Nanobody variants against a TfuA-like core domain-containing protein

The surface this nanobody covers on the TfuA-like core domain-containing protein from Actinomycetes is made of helices and neighbouring loops, where several acidic side chains lie among nonpolar and aromatic ones. All structures and binding outcomes here are a model's predictions, and none comes from an assay.

The target sequence is: MSAVVYLGPSLPRAAAVEELDAEYLPPIARGDLAELLRRPVLPKAVGIVDGKFLSTLCVSPKEVLELVDRGVKVFGSSSMGALRAAECHHWGMVGIGKIFEAYRTGEVDADDEVAIAFDEETGVPVSEPMVNLRFAVKAAQESGVVQPATAEAFLRAAKSIYFPQRTARAALLALRGAVPDAEHAALSHYFATAAPDTKADDARLLLRAVREYLAGNQDRKIERALGVHRGGVALPA

The starting nanobody sequence is: QLQLVESGGGLVQAGGSMRLSCAASRNIDDYFVGWHRQAPGKQRELVAKIFDKYTYYADSVKGRFTISRDNTKNTVYLQMNSLKVEDTAVYYCAAPPSGPLKPYWGQGTQVTVSS

Folding the sequences together gives this model.
Amino acid sequence: MSAVVYLGPSLPRAAAVEELDAEYLPPIARGDLAELLRRPVLPKAVGIVDGKFLSTLCVSPKEVLELVDRGVKVFGSSSMGALRAAECHHWGMVGIGKIFEAYRTGEVDADDEVAIAFDEETGVPVSEPMVNLRFAVKAAQESGVVQPATAEAFLRAAKSIYFPQRTARAALLALRGAVPDAEHAALSHYFATAAPDTKADDARLLLRAVREYLAGNQDRKIERALGVHRGGVALPA
Amino acid sequence: QLQLVESGGGLVQAGGSMRLSCAASRNIDDYFVGWHRQAPGKQRELVAKIFDKYTYYADSVKGRFTISRDNTKNTVYLQMNSLKVEDTAVYYCAAPPSGPLKPYWGQGTQVTVSS
């Protein structure tokens, strides 16, 4: 059984391999799924995490839906995958994670929310996605690290930074003097020690969902080979 | 910047029909285009959605509403048949998130179904 996963800066490849043995490919671009369809054997599952965002380079919803129509189970999370799943989940693409849900409901709607810069030689991110900062400061507020006013001020400061330069550190520097010193210090400590990485968390959830899907298919294959029957389980649409 | 303009709303008796139009200011072939509605005191809900050959309908309107498009006019239509009082709402056309990853919304058109 095979899975193909389009992955880039959302989750390091070493961490991804710990969750799922799959064919890992670079961030998805327009035409990549058409190329996949030309293979002699289609994968049973495709995971879309990262992708190119320029309008002429981004993977189209048509490519995704053609793959779904061919019986491939397509999962999306974190970045380009979350965006396509927000569009395509009605026709069988499986959206995974908090970022998918935020786009599905309209809580988040701009593409610079998931965009980052990274060092092309090392693959290391040099900026942080706005959605990660949103979820991190929401968690900080909910746990009492900062008051709502400080959380809102942080998000305004972060959003005002051009995305390739956006980091928690840059937003905290811009916020100095605009919020109580104690809350600034607490938030700074929070980002250094406890802030979640939601794009990475959602990517891990996607890999686990793909693993569970493949294991379910293997179980049905074994049951058919042995003549064992069990109650049918409809997979989510 | 894409602009969407709804038209065709108004007053209709229950059991009647009405057709809404969503005119786009430029080509929308690569966009999912959806009709949403918001009844007084309720949250906005997706009613129908179209992209290429793919259509989606909310359960509450299946069999009564038909979404279609005319690519030569950059226009999406919502044919509403067998209208019910509970279909009364402001109807909005939207194009998220299909091309640019930012939603585009029309101003809305009122549909009122009287008993």

Residues are numbered sequentially along each chain, not by an antibody scheme. Each design is made from and compared with the template, the best sequence so far.

The design with Y54R, in CDR2, performs about as well in silico as the start. The binder's Tyr54 lies against target Leu65, Asp69 and Trp91 and hydrogen bonds to Asp69. Arginine keeps the Leu65 and Trp91 contacts and forms a salt bridge with Asp69, but binder Lys53 loses its own bridge to that residue. One charge pair may simply replace another, and the edit is not kept.

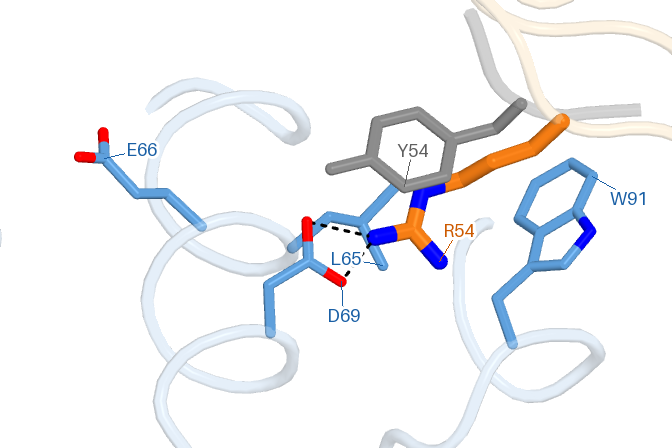
Y54R is shown with the old side chain in gray, the new one in orange, and target Leu65, Glu66, Asp69 and Trp91 in blue. Throughout, dashed lines are the polar contacts of just the one model drawn; only those that persist from model to model count as bonds in the text.

Y56Q, also in CDR2, makes the nanobody far less likely to bind, by the model. In the template, Tyr56 rests against the target's loop residues His90 and Trp91. The glutamine design cannot be placed reliably, so its contacts are unknown, though a flexible amide is plausibly a poor substitute for a ring beside two other rings. Tyr56 stays.

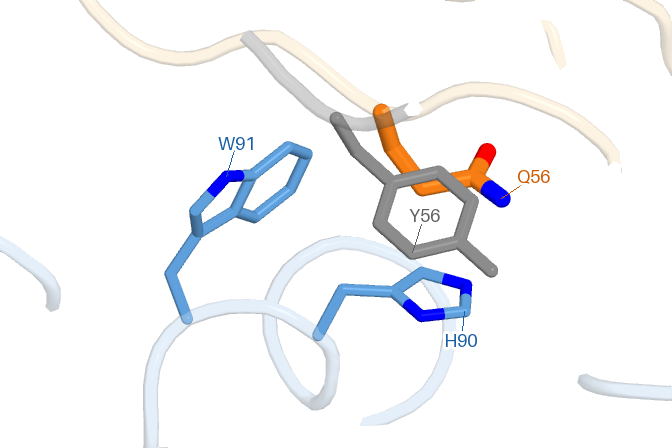
Y56Q is shown with target His90 and Trp91.

With Y54W, the design outperforms the template in silico. Tryptophan retains the tyrosine's contacts, including the hydrogen bond to target Asp69, and extends to target Lys62 and Glu66. Binder Asp52 also gains a salt bridge with Lys62. The larger indole ring probably helps by covering more of the helix while still offering a hydrogen bond donor. This design becomes the template.

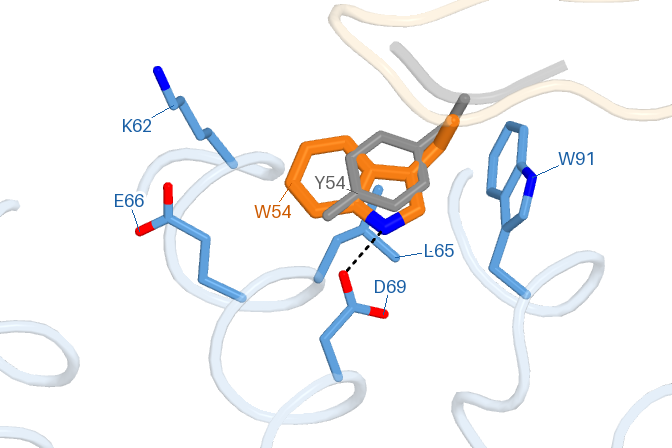
Y54W is shown with target Lys62, Leu65, Glu66, Asp69 and Trp91.

The F51Y design, another CDR2 variant, is expected to be a stronger binder. Both rings sit against target Pro61, Lys62 and Leu65, so the local contacts do not explain the gain. Elsewhere, binder Lys49 gains a hydrogen bond to target His90, and binder Pro100 leaves target Asp111 for Ala86 and Glu87, while binder Lys53 loses its salt bridge. Tyr51 joins Trp54 in the template.

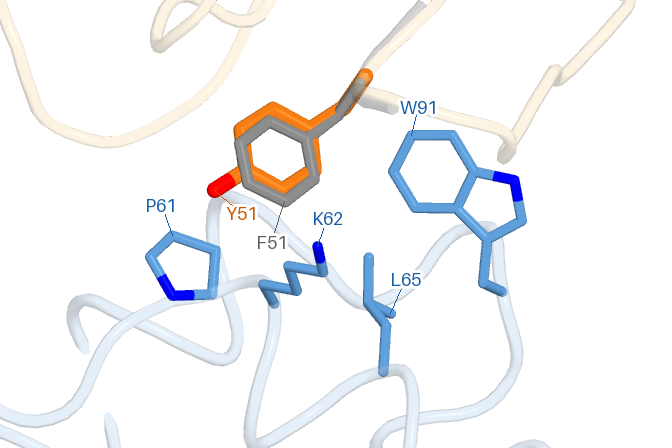
F51Y is shown with target Pro61, Lys62, Leu65 and Trp91.

K102R, in CDR3, leaves predicted binding about the same. Lysine and arginine both only graze target Asp109, so exchanging one positive side chain for another seems to matter little here. The template keeps Lys102.

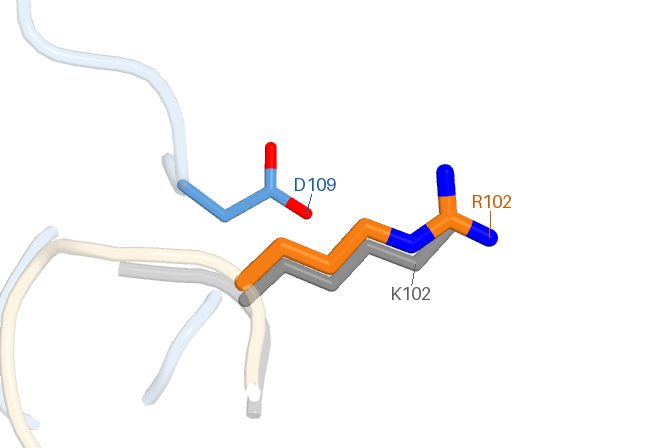
K102R is shown with target Asp109.

The CDR3 edit G99R gives a design about as likely to bind as the template, by the model. Binder Gly99 makes glancing contact with target Ala86, Glu87 and Tyr103, whereas arginine lies against target Ser55. The neighbouring binder Pro100 comes away from Ala86 and Glu87, which may offset the new contact. The edit is not carried forward.

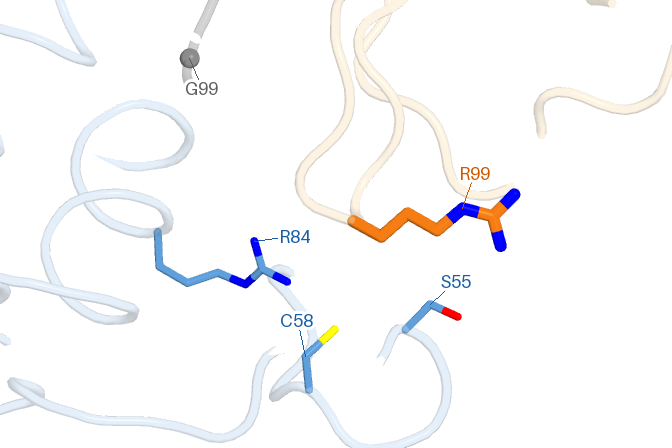
G99R is shown with target Ser55, Cys58 and Arg84, with the old binder laid onto the new pose.

Combining Y51H and D52L in CDR2 gives a design that underperforms in silico. Histidine only brushes target Pro61 and Lys62 and loses the tyrosine's contact with Leu65. Leucine sits closer against Lys62 than the aspartate does, but has no negative charge to complement it, and the binder shifts. Either the smaller ring or the lost charge could be responsible, and neither edit is kept.

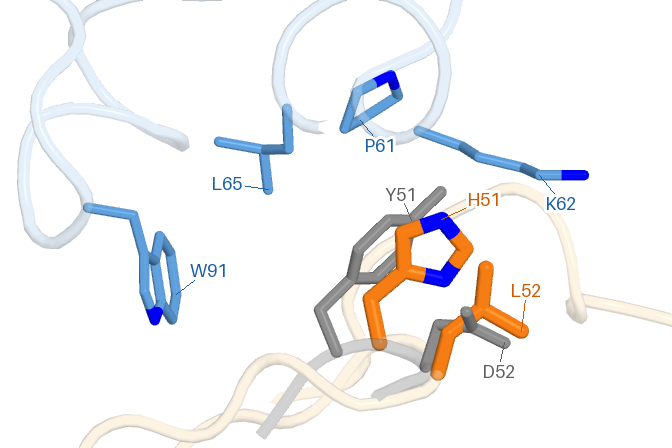
Y51H and D52L are shown with target Pro61, Lys62, Leu65 and Trp91.

With K102H, the nanobody is expected to be neither a stronger nor a weaker binder. Histidine skims target Asp109, as lysine does, and also Ala110. This suggests that a full positive charge is not needed at this edge of the interface. The template is unchanged.

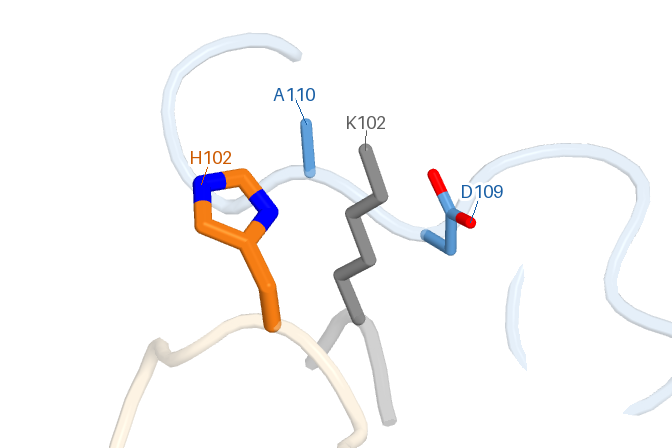
K102H is shown with target Asp109 and Ala110, with the old binder superimposed on the new pose.

F32R, in CDR1, makes the design less likely to bind, by the model. Binder Phe32 lies against target Pro61, Glu87 and Trp91. Arginine keeps the latter two and forms a salt bridge with Glu87, but gives up Pro61, and binder Lys49 loses its hydrogen bond to the Glu87 backbone. The new charge pair apparently does not repay those losses at a partly nonpolar site. Phe32 is retained.

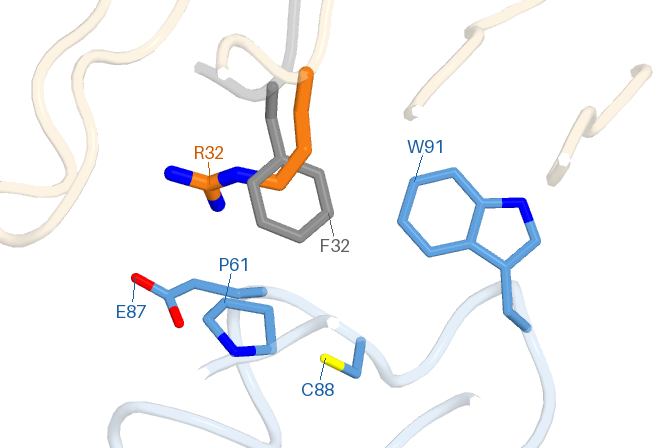
F32R is shown with target Pro61, Glu87, Cys88 and Trp91.

The Y56S design is expected to be a weaker binder than the template. Serine still touches target Trp91 but no longer reaches His90. Together with the glutamine result, this suggests that the position benefits from a ring broad enough to span both. The edit is dropped.

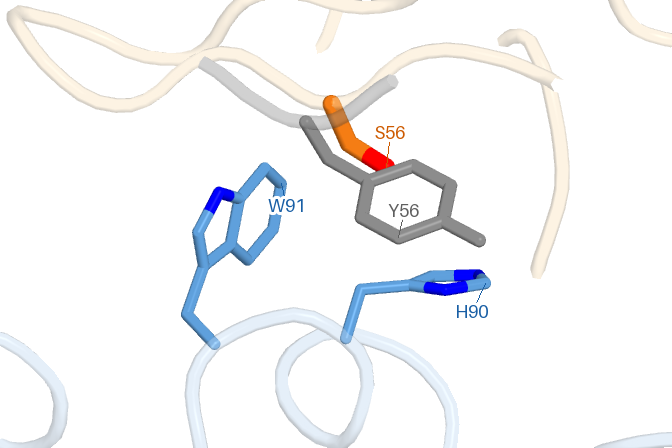
Y56S is shown with target His90 and Trp91.

The design carrying W54E and G99Q underperforms by a wide margin in silico. Glutamate keeps the contact with target Trp91, but loses the tryptophan's hold on the helix and puts a negative charge near target Asp69. Glutamine reaches target Ser55, which glycine does not, and hydrogen bonds to its backbone, and the binder moves. Lost packing and repulsion at binder position 54 are a likely cause, although this design does not separate the edits. Neither is kept.

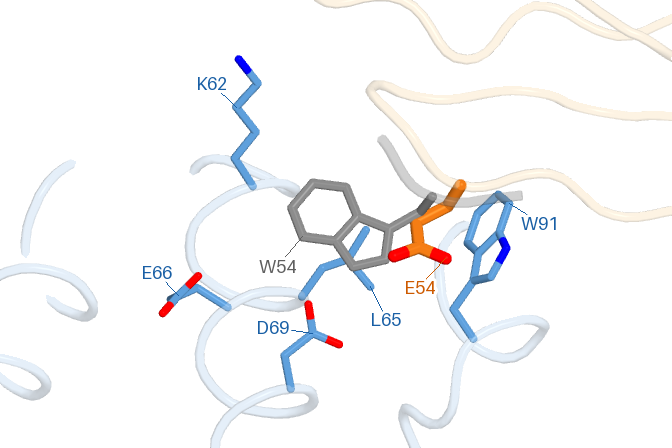
W54E is shown with target Lys62, Leu65, Glu66, Asp69 and Trp91.

F32I with G99K leaves the nanobody about as likely to bind, by the model. Isoleucine meets target Pro61, Glu87 and Trp91 just as phenylalanine does, which hints that a nonpolar side chain without a ring can serve. Lysine trades the glycine's faint contacts for target Phe53 and Asp111, while the pose changes and binder Pro100 leaves target Leu83, Ala86 and Glu87. Gains and losses may cancel, and the template stands.

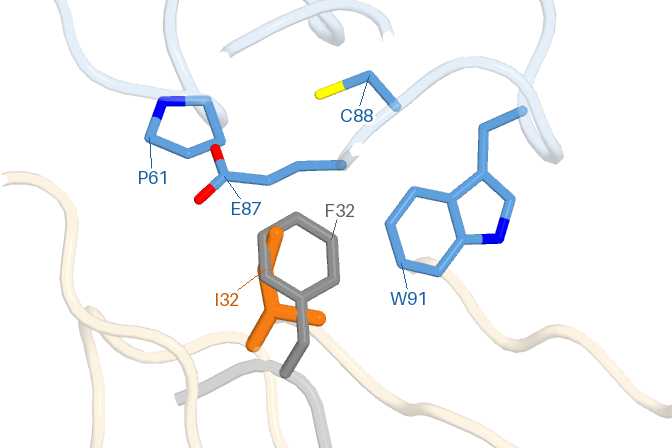
F32I is shown with target Pro61, Glu87, Cys88 and Trp91.

T55V, in CDR2, roughly matches the template in silico. Threonine and valine both hydrogen bond to target Trp91 through the binder's backbone, which may be why the hydroxyl is dispensable. The binder settles differently, and its Lys49 and Pro100 lose some contacts without a clear cost. Valine is not adopted.

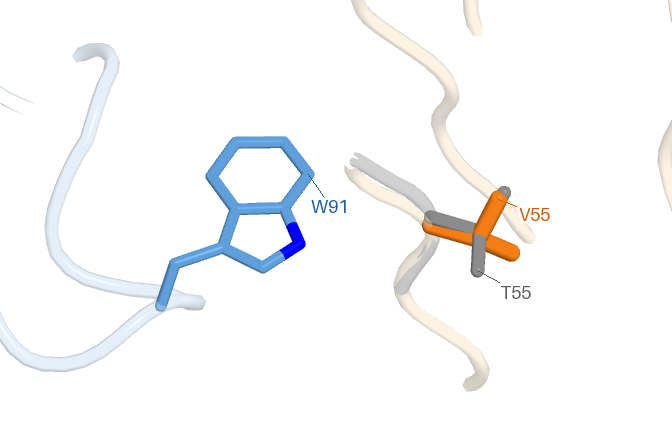
T55V is shown with target Trp91.

With W54F, the design is expected to be a far weaker binder. Phenylalanine still lies against target Leu65, Asp69 and Trp91, but no longer reaches Lys62 or Glu66 and cannot hydrogen bond to Asp69. Tyrosine, arginine and tryptophan all give that aspartate a polar partner, so the missing donor probably matters alongside the smaller ring. Trp54 stays.

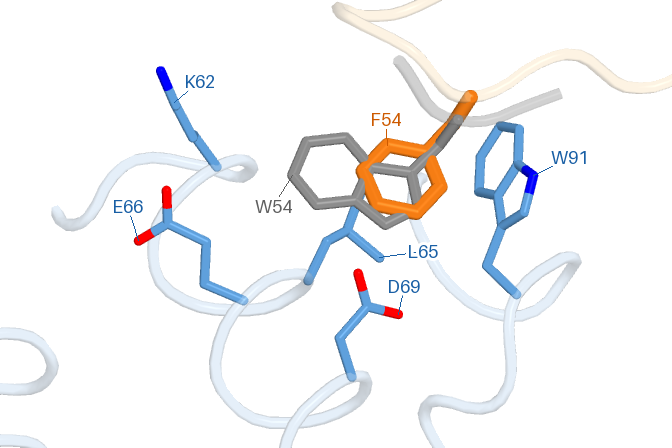
W54F is shown with target Lys62, Leu65, Glu66, Asp69 and Trp91.

Pairing T55A in CDR2 with P100T in CDR3 makes the design more likely to bind, by the model. Alanine preserves the backbone hydrogen bond to target Trp91. Binder Pro100 rests on target Leu83, Ala86, Glu87 and Tyr103, whereas Thr100 hydrogen bonds to the backbone of target Asp109. Binder Leu101 takes over the contacts with Glu87 and Tyr103 and adds a backbone-to-backbone hydrogen bond with Asp109. Removing proline may let CDR3 pair with this target loop, but neither edit is tested alone, so neither can take the credit. Both enter the template.

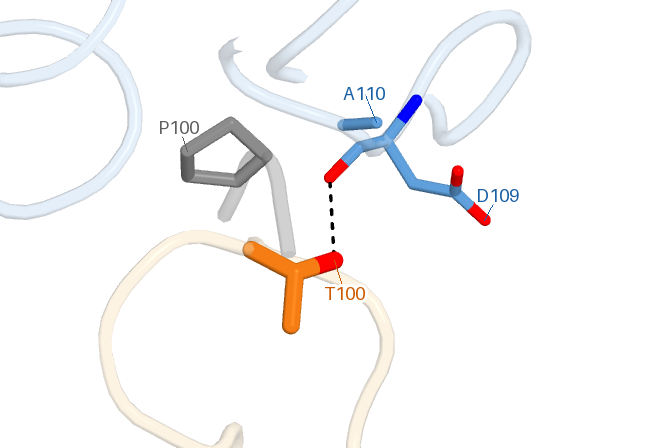
P100T is shown with target Asp109 and Ala110, with the old binder laid onto the new pose.

The W54L design greatly underperforms this template in silico. Of the tryptophan's partners on the target, leucine retains only Trp91. The binder shifts, and its Ala55, Thr100 and Leu101 lose their hydrogen bonds to the target, which suggests that Trp54 helps seat the whole interface. The edit is not kept.

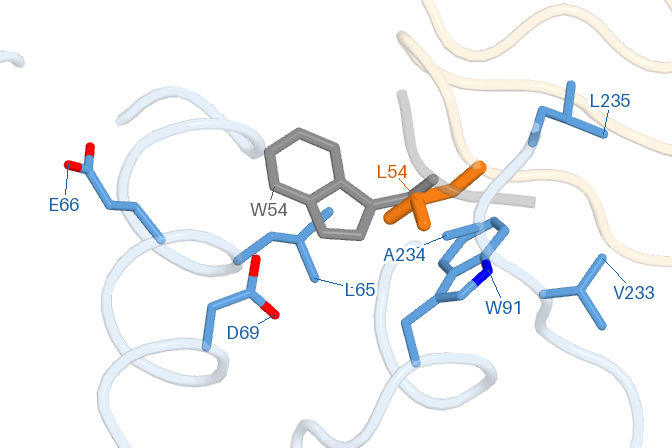
W54L is shown with target Leu65, Glu66, Asp69, Trp91, Val233, Ala234 and Leu235.

The best design overall carries F51Y, Y54W, T55A and P100T, and is expected to be a far stronger binder than the start, with a confidently predicted interface. Its sequence is: QLQLVESGGGLVQAGGSMRLSCAASRNIDDYFVGWHRQAPGKQRELVAKIYDKWAYYADSVKGRFTISRDNTKNTVYLQMNSLKVEDTAVYYCAAPPSGTLKPYWGQGTQVTVSS

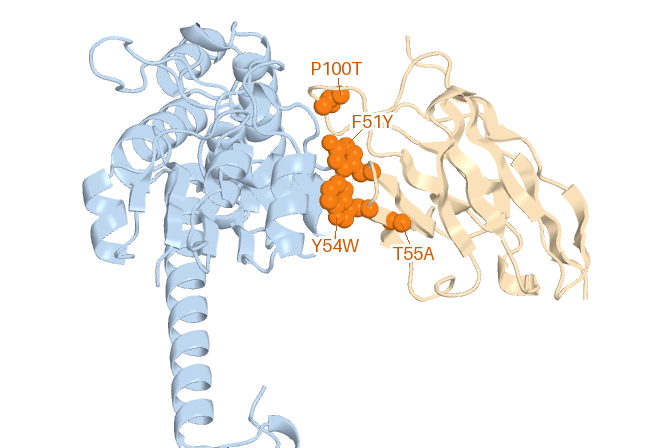
The final complex is shown with the target in pale blue, the binder in pale orange and the side chains that differ from the start as orange spheres.

The predictions favor an interface built around CDR2. Binder position 54 does best with tryptophan, a broad ring that covers the target helix from Lys62 to Asp69, touches Trp91 and donates a hydrogen bond to Asp69. Tyrosine is preferred at binder position 56, across target His90 and Trp91, and at position 51, against target Pro61, Lys62 and Leu65, where in the final model it also hydrogen bonds to the Lys62 backbone. Binder Lys49 bonds to target His90 and the Glu87 backbone, though no edit tests it. Binder position 55 works through its backbone and accepts threonine, valine or alanine.

Outside CDR2, the predictions favor a nonpolar side chain at binder position 32, and a CDR3 in which Thr100 and Leu101 hydrogen bond to the target's Asp109 backbone while Leu101 covers target Leu83, Glu87 and Tyr103, an arrangement seen only alongside T55A. Basic side chains at binder position 99 and swaps at 102 bring little predicted change. The edits to avoid, by the model, are a smaller nonpolar side chain at 54 and probably an acidic one, a small or flexible polar residue at 56, arginine at 32, and the pairing of histidine at 51 with leucine at 52.